Biochemist: The target is the flagellar protein FlgN from Eubacteriales. Its helices mix exposed leucines and methionines with charged side chains, so a binder must cover grease without stranding charges. How can we judge that?

Structural biologist: Only by calculation: every structure and outcome here is predicted, and none is measured.

Biochemist: The target sequence is: MEELLGLLDRLTVILGELTAVQKDVAASVHEDDLIRLGECMKKEQALSLSLRNIDQKRLRLQQQMGLEKITLSALPEQIDSMELREKVKDAAERLSAQYRIMQSAAEVARSALECSLHQVENMIAGLGLDPEHVKDHTITTGGPHTDFRA

The starting binder is: EEEEEDDELFEAAEKLIKKLQKRLEEAEEEGGDEEKIRLLVKLIAFMLWALRMIELQEFYKRMFGDDDDDDDDDEEFAEFFEKALKAFQKLL

Co-folded model of the target and the binder:
């Protein structure tokens, strides 16, 4: 059970780091800092891999304990020790709360990315590169057949 | 199982992201088309972000068993992701 508490704490820390990365994504997009945005993407991938690895350890540990089908919210009910039950309840609550904080930061990052992409899409459409409208609305040529003498 | 379908979408998305990253490298080496480079960087960032959020939602569901309202969010992300794929393919 103490090992499980350690895994839950590690998951919470990783989600906190992901929260910071989401805020950094939003800031990078707002400042149009594409180098910083690229660094954020690399860090997101590294943190996601770490999260996956720790979660796999958590799943295996719960399976070894005969608790593989028990959610973290229901896990305290499986514990007889009042002290240990309280620690597990608190760890699960912290993990859930950190996920919601990360999710909130991610929504801000989503908004920033969508807004930035919308501006670029408008610029592309104005240049006649609209993937949806494949009409001959070229900005650079006027004639039906005459682009150059080829 | 539903996880198999999600895994196929995940793999397809990763493959496309790698192609976009390769196209970005080529555009950076050629130079001159700053707007294309900016579009590619932002599109790649959004696609990676969407993929990450799908993964994180799956982790949360495994840990806490949240099986209701998040389906709408997942479908909205997948739909937007597919639109981005189609738009990019038409630009190629």
């Amino acid at each position: 059970m103490e090992e499980l508490l350690g895994l839950l704490d590690r998951l919470t820390v990783i989600l906190g780091e992901l929260t910071a990365v989401q805020k950094d994504v939003a800031a990078s997009v707002h400042e149009d800092d594409l180098i910083r945005l690229g660094e954020c993407m690399k860090k997101e991938q590294a943190l996601s891999l770490s999260l996956r690895n720790i979660d796999q350890k958590r799943l295996r540990l719960q399976q070894q304990m005969g608790l593989e089908k028990i959610t973290l919210s229901a896990l305290p009910e499986q514990i007889d020790s009042m002290e240990l039950r309280e620690k597990v309840k608190d760890a699960a609550e912290r993990l859930s709360a950190q996920y919601r904080i990360m999710q909130s930061a991610a929504e801000v990052a989503r908004s920033a990315l969508e807004c930035s992409l919308h501006q670029v899409e408008n610029m592309i459409a104005g240049l006649g590169l609209d993937p949806e409208h494949v009409k001959d609305h070229t900005i650079t040529t006027g004639g039906p057949h005459t682009d150059f003498r080829a | 199982e539903e996880e198999e379908e999600d895994d196929e979408l995940f793999e397809a998305a990763e493959k496309l992201i790698k192609k976009l990253q390769k196209r970005l490298e080529e555009a950076e080496e050629e130079g001159g088309d700053e707007e294309k480079i900016r579009l590619l960087v932002k599109l790649i960032a959004f696609m990676l972000w969407a993929l990450r959020m799908i993964e994180l939602q799956e982790f949360y569901k495994r840990m806490f068993g949240d099986d209701d309202d998040d389906d709408d969010d997942d479908e909205e992300f997948a739909e937007f992701f597919e639109k981005a794929l189609k738009a990019f393919q038409k630009l190629l």

Structural biologist: Its second helix makes nearly all the contacts. Mutations are always in the binder, and the partners we name are the target's. Each variant is compared with the reference, the best design so far.

Biochemist: Take E35A, L39M and K83R. Glu35 touches Met123, Leu39 touches Val120, and Lys83 has no steady partner.

Structural biologist: Predicted affinity is about the same, so the start remains the reference. Met39 adds Met123 and Arg83 pairs with Glu121, but Ala35 loses contact, perhaps offsetting them.

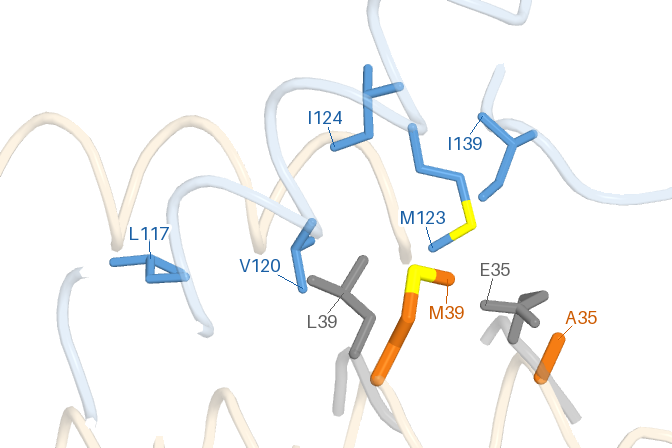
L39M and E35A near target Val120 and Met123, with old side chains gray, new ones orange and target residues blue. These views use one predicted model apiece and draw its polar contacts as dashes; the text goes by what most predictions agree on, which may be fewer bonds.

Biochemist: And E35Q, R52H and L56M? Besides Glu35 on Met123, binder Arg52 meets Glu44 and Gln45, and Leu56 meets Leu18 and Met102.

Structural biologist: Again, predicted affinity hardly moves. His52 hydrogen-bonds to Glu44, Met56 trades Leu18 for Ser48 and Leu51, and Gln35 grazes Met123. These look like even exchanges.

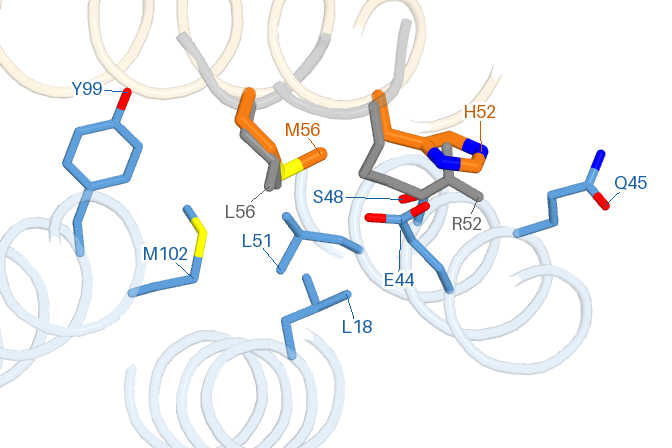
L56M and R52H near target Glu44, Leu51 and Met102.

Biochemist: What about F46N, R52F and E55D? Phe46 covers Leu113, Glu114 and Leu117, binder Arg52 lies against Glu44 and Gln45, and Glu55 hydrogen-bonds to Ser48.

Structural biologist: Predicted affinity is higher, and this becomes the reference. The binder shifts, Phe52 reaches Leu18 and Gln22, Asn46 hydrogen-bonds to Leu113's backbone, and binder Asp55 has no steady partner. Covering Leu18 with a ring plausibly helps, though no mutation is isolated.

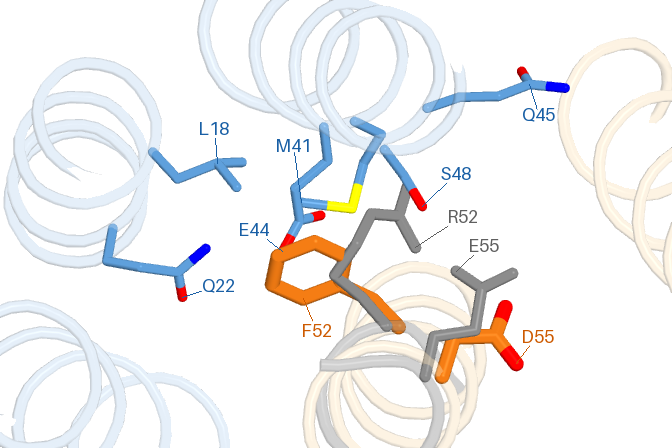
R52F and E55D near target Leu18, Gln22 and Ser48.

Biochemist: Then L56Y, Q57V and L91Y? Leu56 rests on Tyr99 and Met102, Gln57 brushes Tyr99, and Leu91 brushes Val120 and Met123.

Structural biologist: Predicted affinity is essentially unchanged. Tyr56 exchanges Tyr99 for Leu18, Ser48 and Leu51, Tyr91 settles onto its partners, and Val57 stays peripheral. Extra bulk apparently buys little.

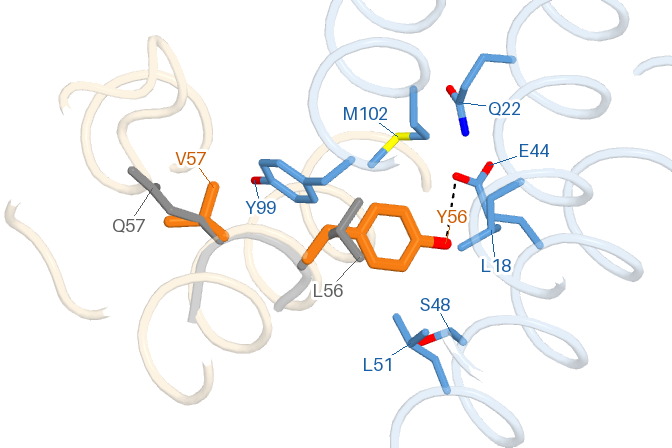
L56Y and Q57V near target Leu18, Tyr99 and Met102.

Biochemist: Consider F10M, W49Y and F80Y. Phe10 touches Gln45, and Phe80 touches Arg110 and Glu114. Trp49 hydrogen-bonds to Gln22 and covers Ala106, Arg110 and Leu113.

Structural biologist: Predicted affinity is lower. Tyr49 keeps those partners and adds others, Met10 leaves Gln45, and Tyr80 swaps Arg110 for Leu117. The contacts offer no clear explanation.

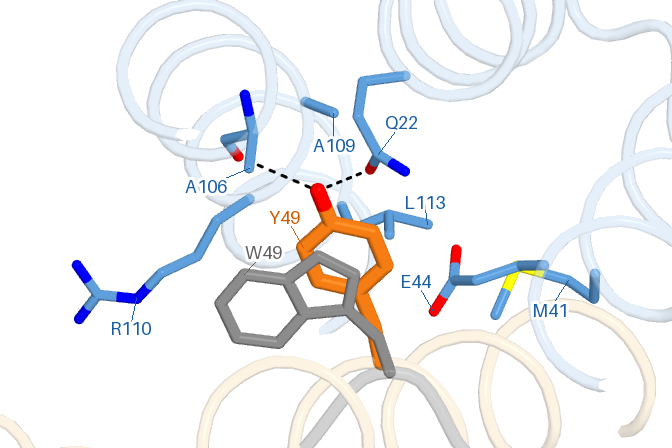
W49Y near target Gln22, Ala106 and Leu113.

Biochemist: How about R62K, F64M and F80K? Arg62 pairs with Asp55, Phe64 sits among Leu72, Ala92, Leu95 and Ser96, and Phe80 is on Arg110 and Glu114.

Structural biologist: They give lower predicted affinity. Lys62 loses the salt bridge, Met64 leaves Ala92 and Ser96 while bonding to Ser73, and Lys80 only skims Leu117. The lost pairing and ring packing may both matter.

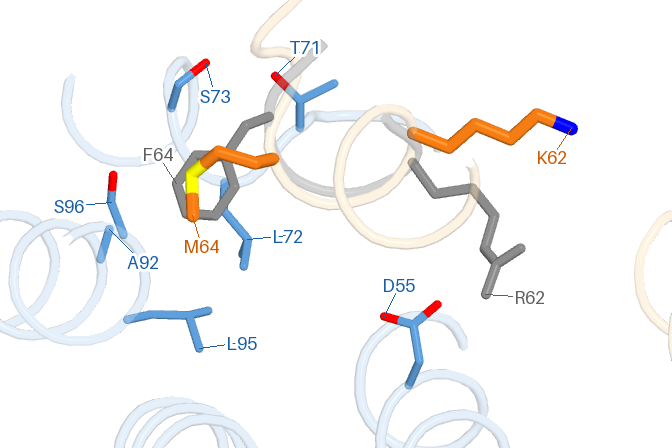
F64M and R62K near target Asp55, Leu72 and Leu95.

Biochemist: L16M, K83L and F88Y? Only Lys83 makes contact, faintly, with Leu117.

Structural biologist: Predicted affinity comes out lower. Leu83 nestles against Leu117, while the other two still lack partners. The binder shifts and its first helix loses contacts, which may be the cost.

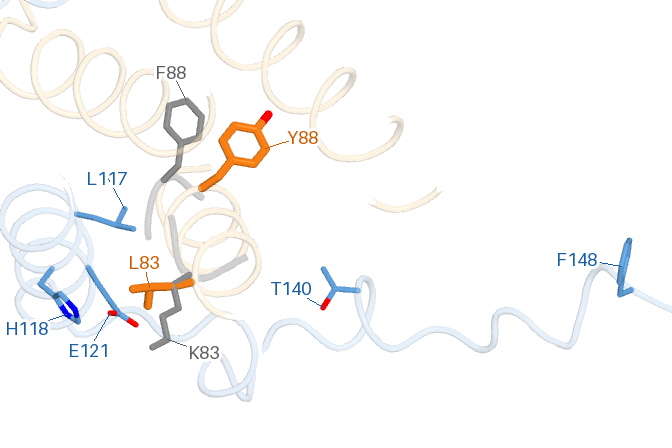
K83L and F88Y near target Leu117 and Glu121.

Biochemist: What of L48Q, M63L and F80L? Binder Leu48 touches Met41, and Phe80 touches Arg110 and Glu114. Met63 lies on Leu72 and Leu95, with a backbone hydrogen bond to Leu72.

Structural biologist: Predicted affinity is higher, and all three carry forward into a new reference. Gln48 stays on Met41 and hydrogen-bonds to its backbone and to Glu44, so an amide seems to suit this partly polar spot. Leu63 holds Leu72 and trades Leu95 for Arg58, while Leu80 makes little contact. The binder shifts, and its Glu14 pairs with target Arg52. The credit cannot be divided.

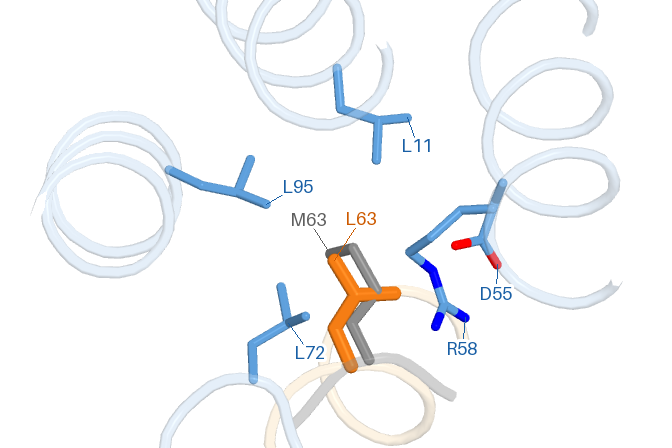
M63L near target Arg58, Leu72 and Leu95.

Biochemist: Now F52Y, M53H and L80Q. Phe52 contacts Leu18, Gln22, Glu44 and Met102, Met53 contacts Ala106, and Leu80 grazes Glu114 and Leu117.

Structural biologist: Predicted affinity is much lower. Tyr52 abandons Leu18, Gln22 and Met102 and hydrogen-bonds to Gln45. His53 stays on Ala106, and Gln80 bonds to Arg110. The new polar bonds probably cannot repay the lost hydrophobic packing.

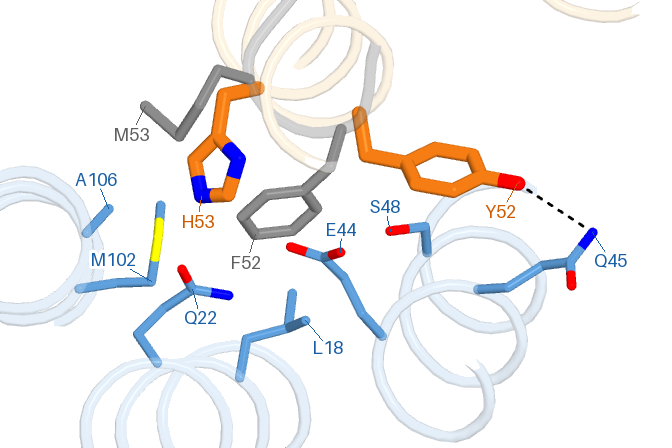
F52Y and M53H near target Leu18, Gln45 and Ala106.

Biochemist: And L56R, L63I and D73F? Leu56 lies on Tyr99 and Met102, Leu63 on Arg58 and Leu72, and Asp73 is free.

Structural biologist: The predicted affinity is lower. Arg56 bonds to Ser48 but brings charge beside Leu51 and Met102, a likely penalty. Ile63 keeps Leu72 but leaves Arg58, and Phe73 finds no partner.

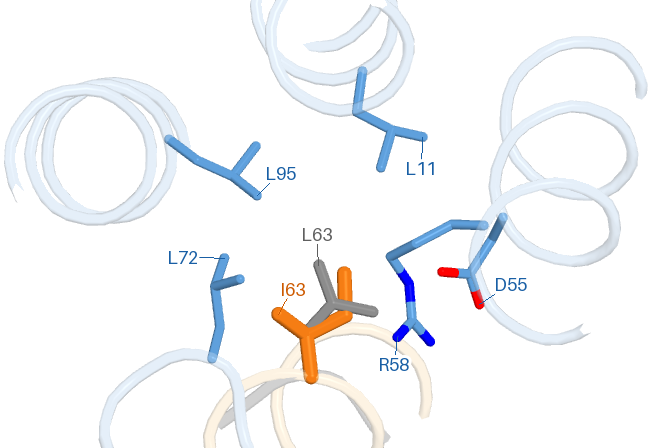
L63I near target Asp55, Leu72 and Leu95.

Biochemist: Take E5R, L39M and W49S. Glu5 is free, Leu39 covers Val120 and Met123, and Trp49 spans Gln22, Ala106, Arg110 and Leu113.

Structural biologist: This variant has lower predicted affinity. Ser49 loses the Gln22 bond and most of the packing, the likeliest cause. Met39 adds Ile124, and Arg5 stays free.

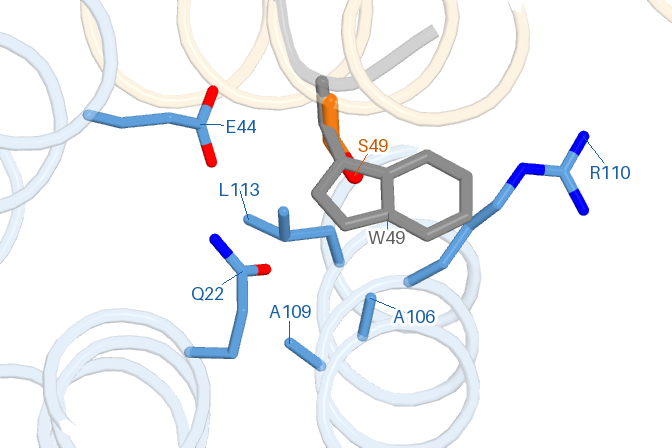
W49S near target Gln22, Arg110 and Leu113.

Biochemist: L39K, L63G and A87G? Leu39 has Val120 and Met123, Leu63 has Arg58 and Leu72, and Ala87 just reaches Ile124.

Structural biologist: Predicted affinity is far lower. Lys39 loses Val120, Gly63 keeps only its backbone bond, and Gly87 still skims Ile124. Packing thins at both ends of the site, and glycines may also loosen the helices.

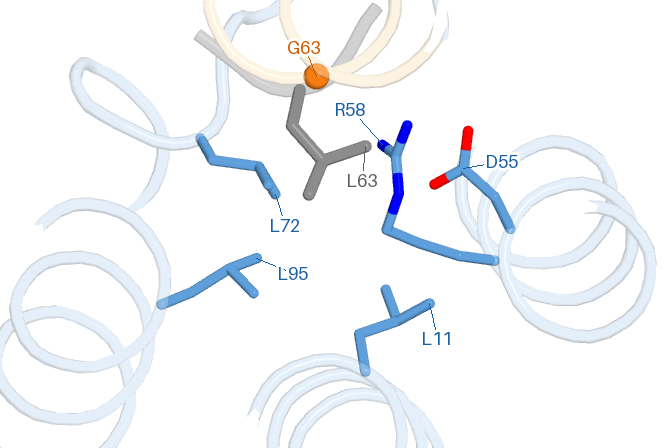
L63G near target Arg58 and Leu72.

Biochemist: What about L43A, F59L and R62E? Leu43 touches Val120, Phe59 covers Leu11, Leu15, Leu51 and Asp55, and Arg62 pairs with that aspartate.

Structural biologist: Lower affinity is predicted. Ala43 loses contact, and Leu59 no longer reaches Leu11 or Leu15. Glu62 pairs with target Arg52 but sits near target Asp55, where repulsion probably adds to the cost.

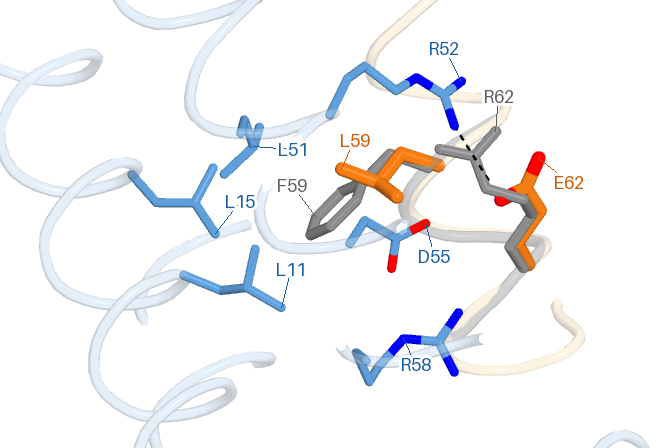
F59L and R62E near target Leu11, Arg52 and Asp55.

Biochemist: Then E35D, L43Q and F77M? Glu35 rests on Met123, Leu43 on Val120, and Phe77 brushes Arg110.

Structural biologist: Here predicted affinity is lower. All three lose those partners, with Asp35 merely grazing His137 and Ile139, and Gln43 grazing Leu117. Poorer coverage of Val120 and Met123 may be responsible.

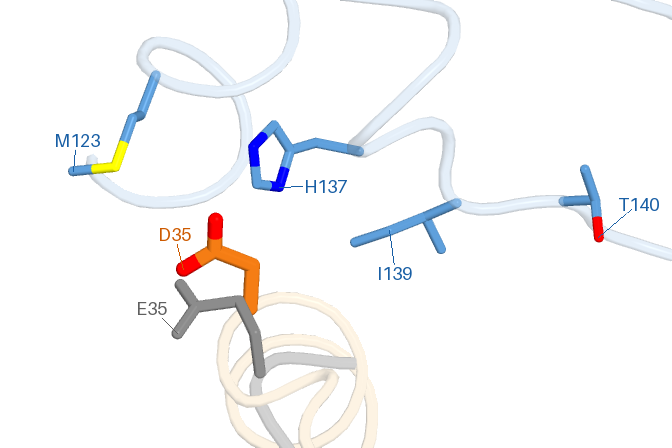
E35D near target Met123, His137 and Ile139.

Biochemist: How do F10I, G65Q and E76D fare? Phe10 skims target Arg52, Gly65 skims Thr71, and Glu76 pairs with Arg110.

Structural biologist: Their predicted affinity is lower. Asp76 keeps the salt bridge, Gln65 still skims Thr71, and Ile10 loses contact. That explains little, though elsewhere binder Glu14, Leu43 and Gln48 each lose an interaction.

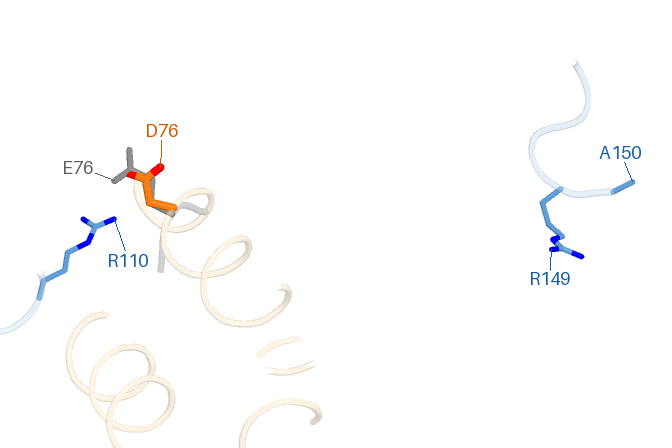
E76D near target Arg110.

Biochemist: And L43K, L63H and L80V? Leu43 is on Val120, Leu63 is on Arg58 and Leu72, and Leu80 grazes Glu114 and Leu117.

Structural biologist: Predicted affinity is much lower. Lys43 leaves Val120, His63 adds a hydrogen bond to target Asp55, and Val80 meets Arg110. Polar side chains may fit poorly beside Val120 and Leu72.

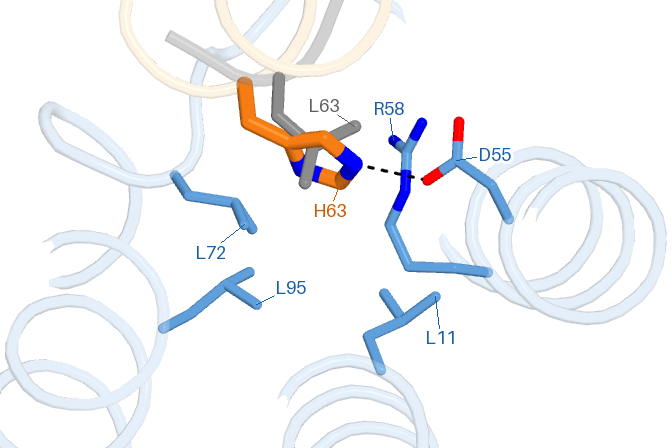
L63H near target Asp55, Arg58 and Leu72.

Biochemist: Which design is best overall?

Structural biologist: The one carrying F46N, L48Q, R52F, E55D, M63L and F80L. Its predicted affinity is far higher than the start's, and its interface is modelled with confidence.

Its sequence is: EEEEEDDELFEAAEKLIKKLQKRLEEAEEEGGDEEKIRLLVKLIANMQWALFMIDLQEFYKRLFGDDDDDDDDDEEFAELFEKALKAFQKLL

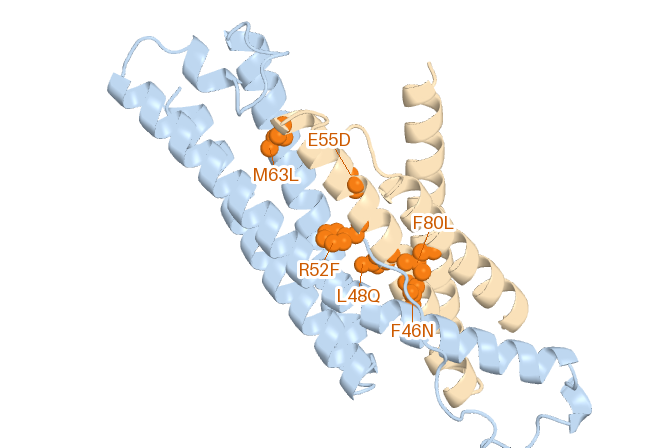
The final complex, with the target pale blue, the binder pale orange and the changed side chains as orange spheres.

Biochemist: So what does this target want?

Structural biologist: Because mutations come in groups, each preference is an inference. The predictions favor a long helix carrying aromatic rings: binder Trp49 against target Gln22 and Leu113, Phe52 on Leu18 and Met102, Phe59 on Leu11 and Leu15, and Phe64 on Leu72 and Leu95. They favor leucines at binder positions 39 and 43 over Val120, and at 63 against Leu72, with an uncharged side chain at 56.

Polar groups suit places with a partner: binder Asn46 by Leu113's backbone, Gln48 by Glu44, and Arg62 opposite target Asp55. Avoid shrinking the rings, putting charge or glycine at the hydrophobic positions, and giving up packing for an extra hydrogen bond.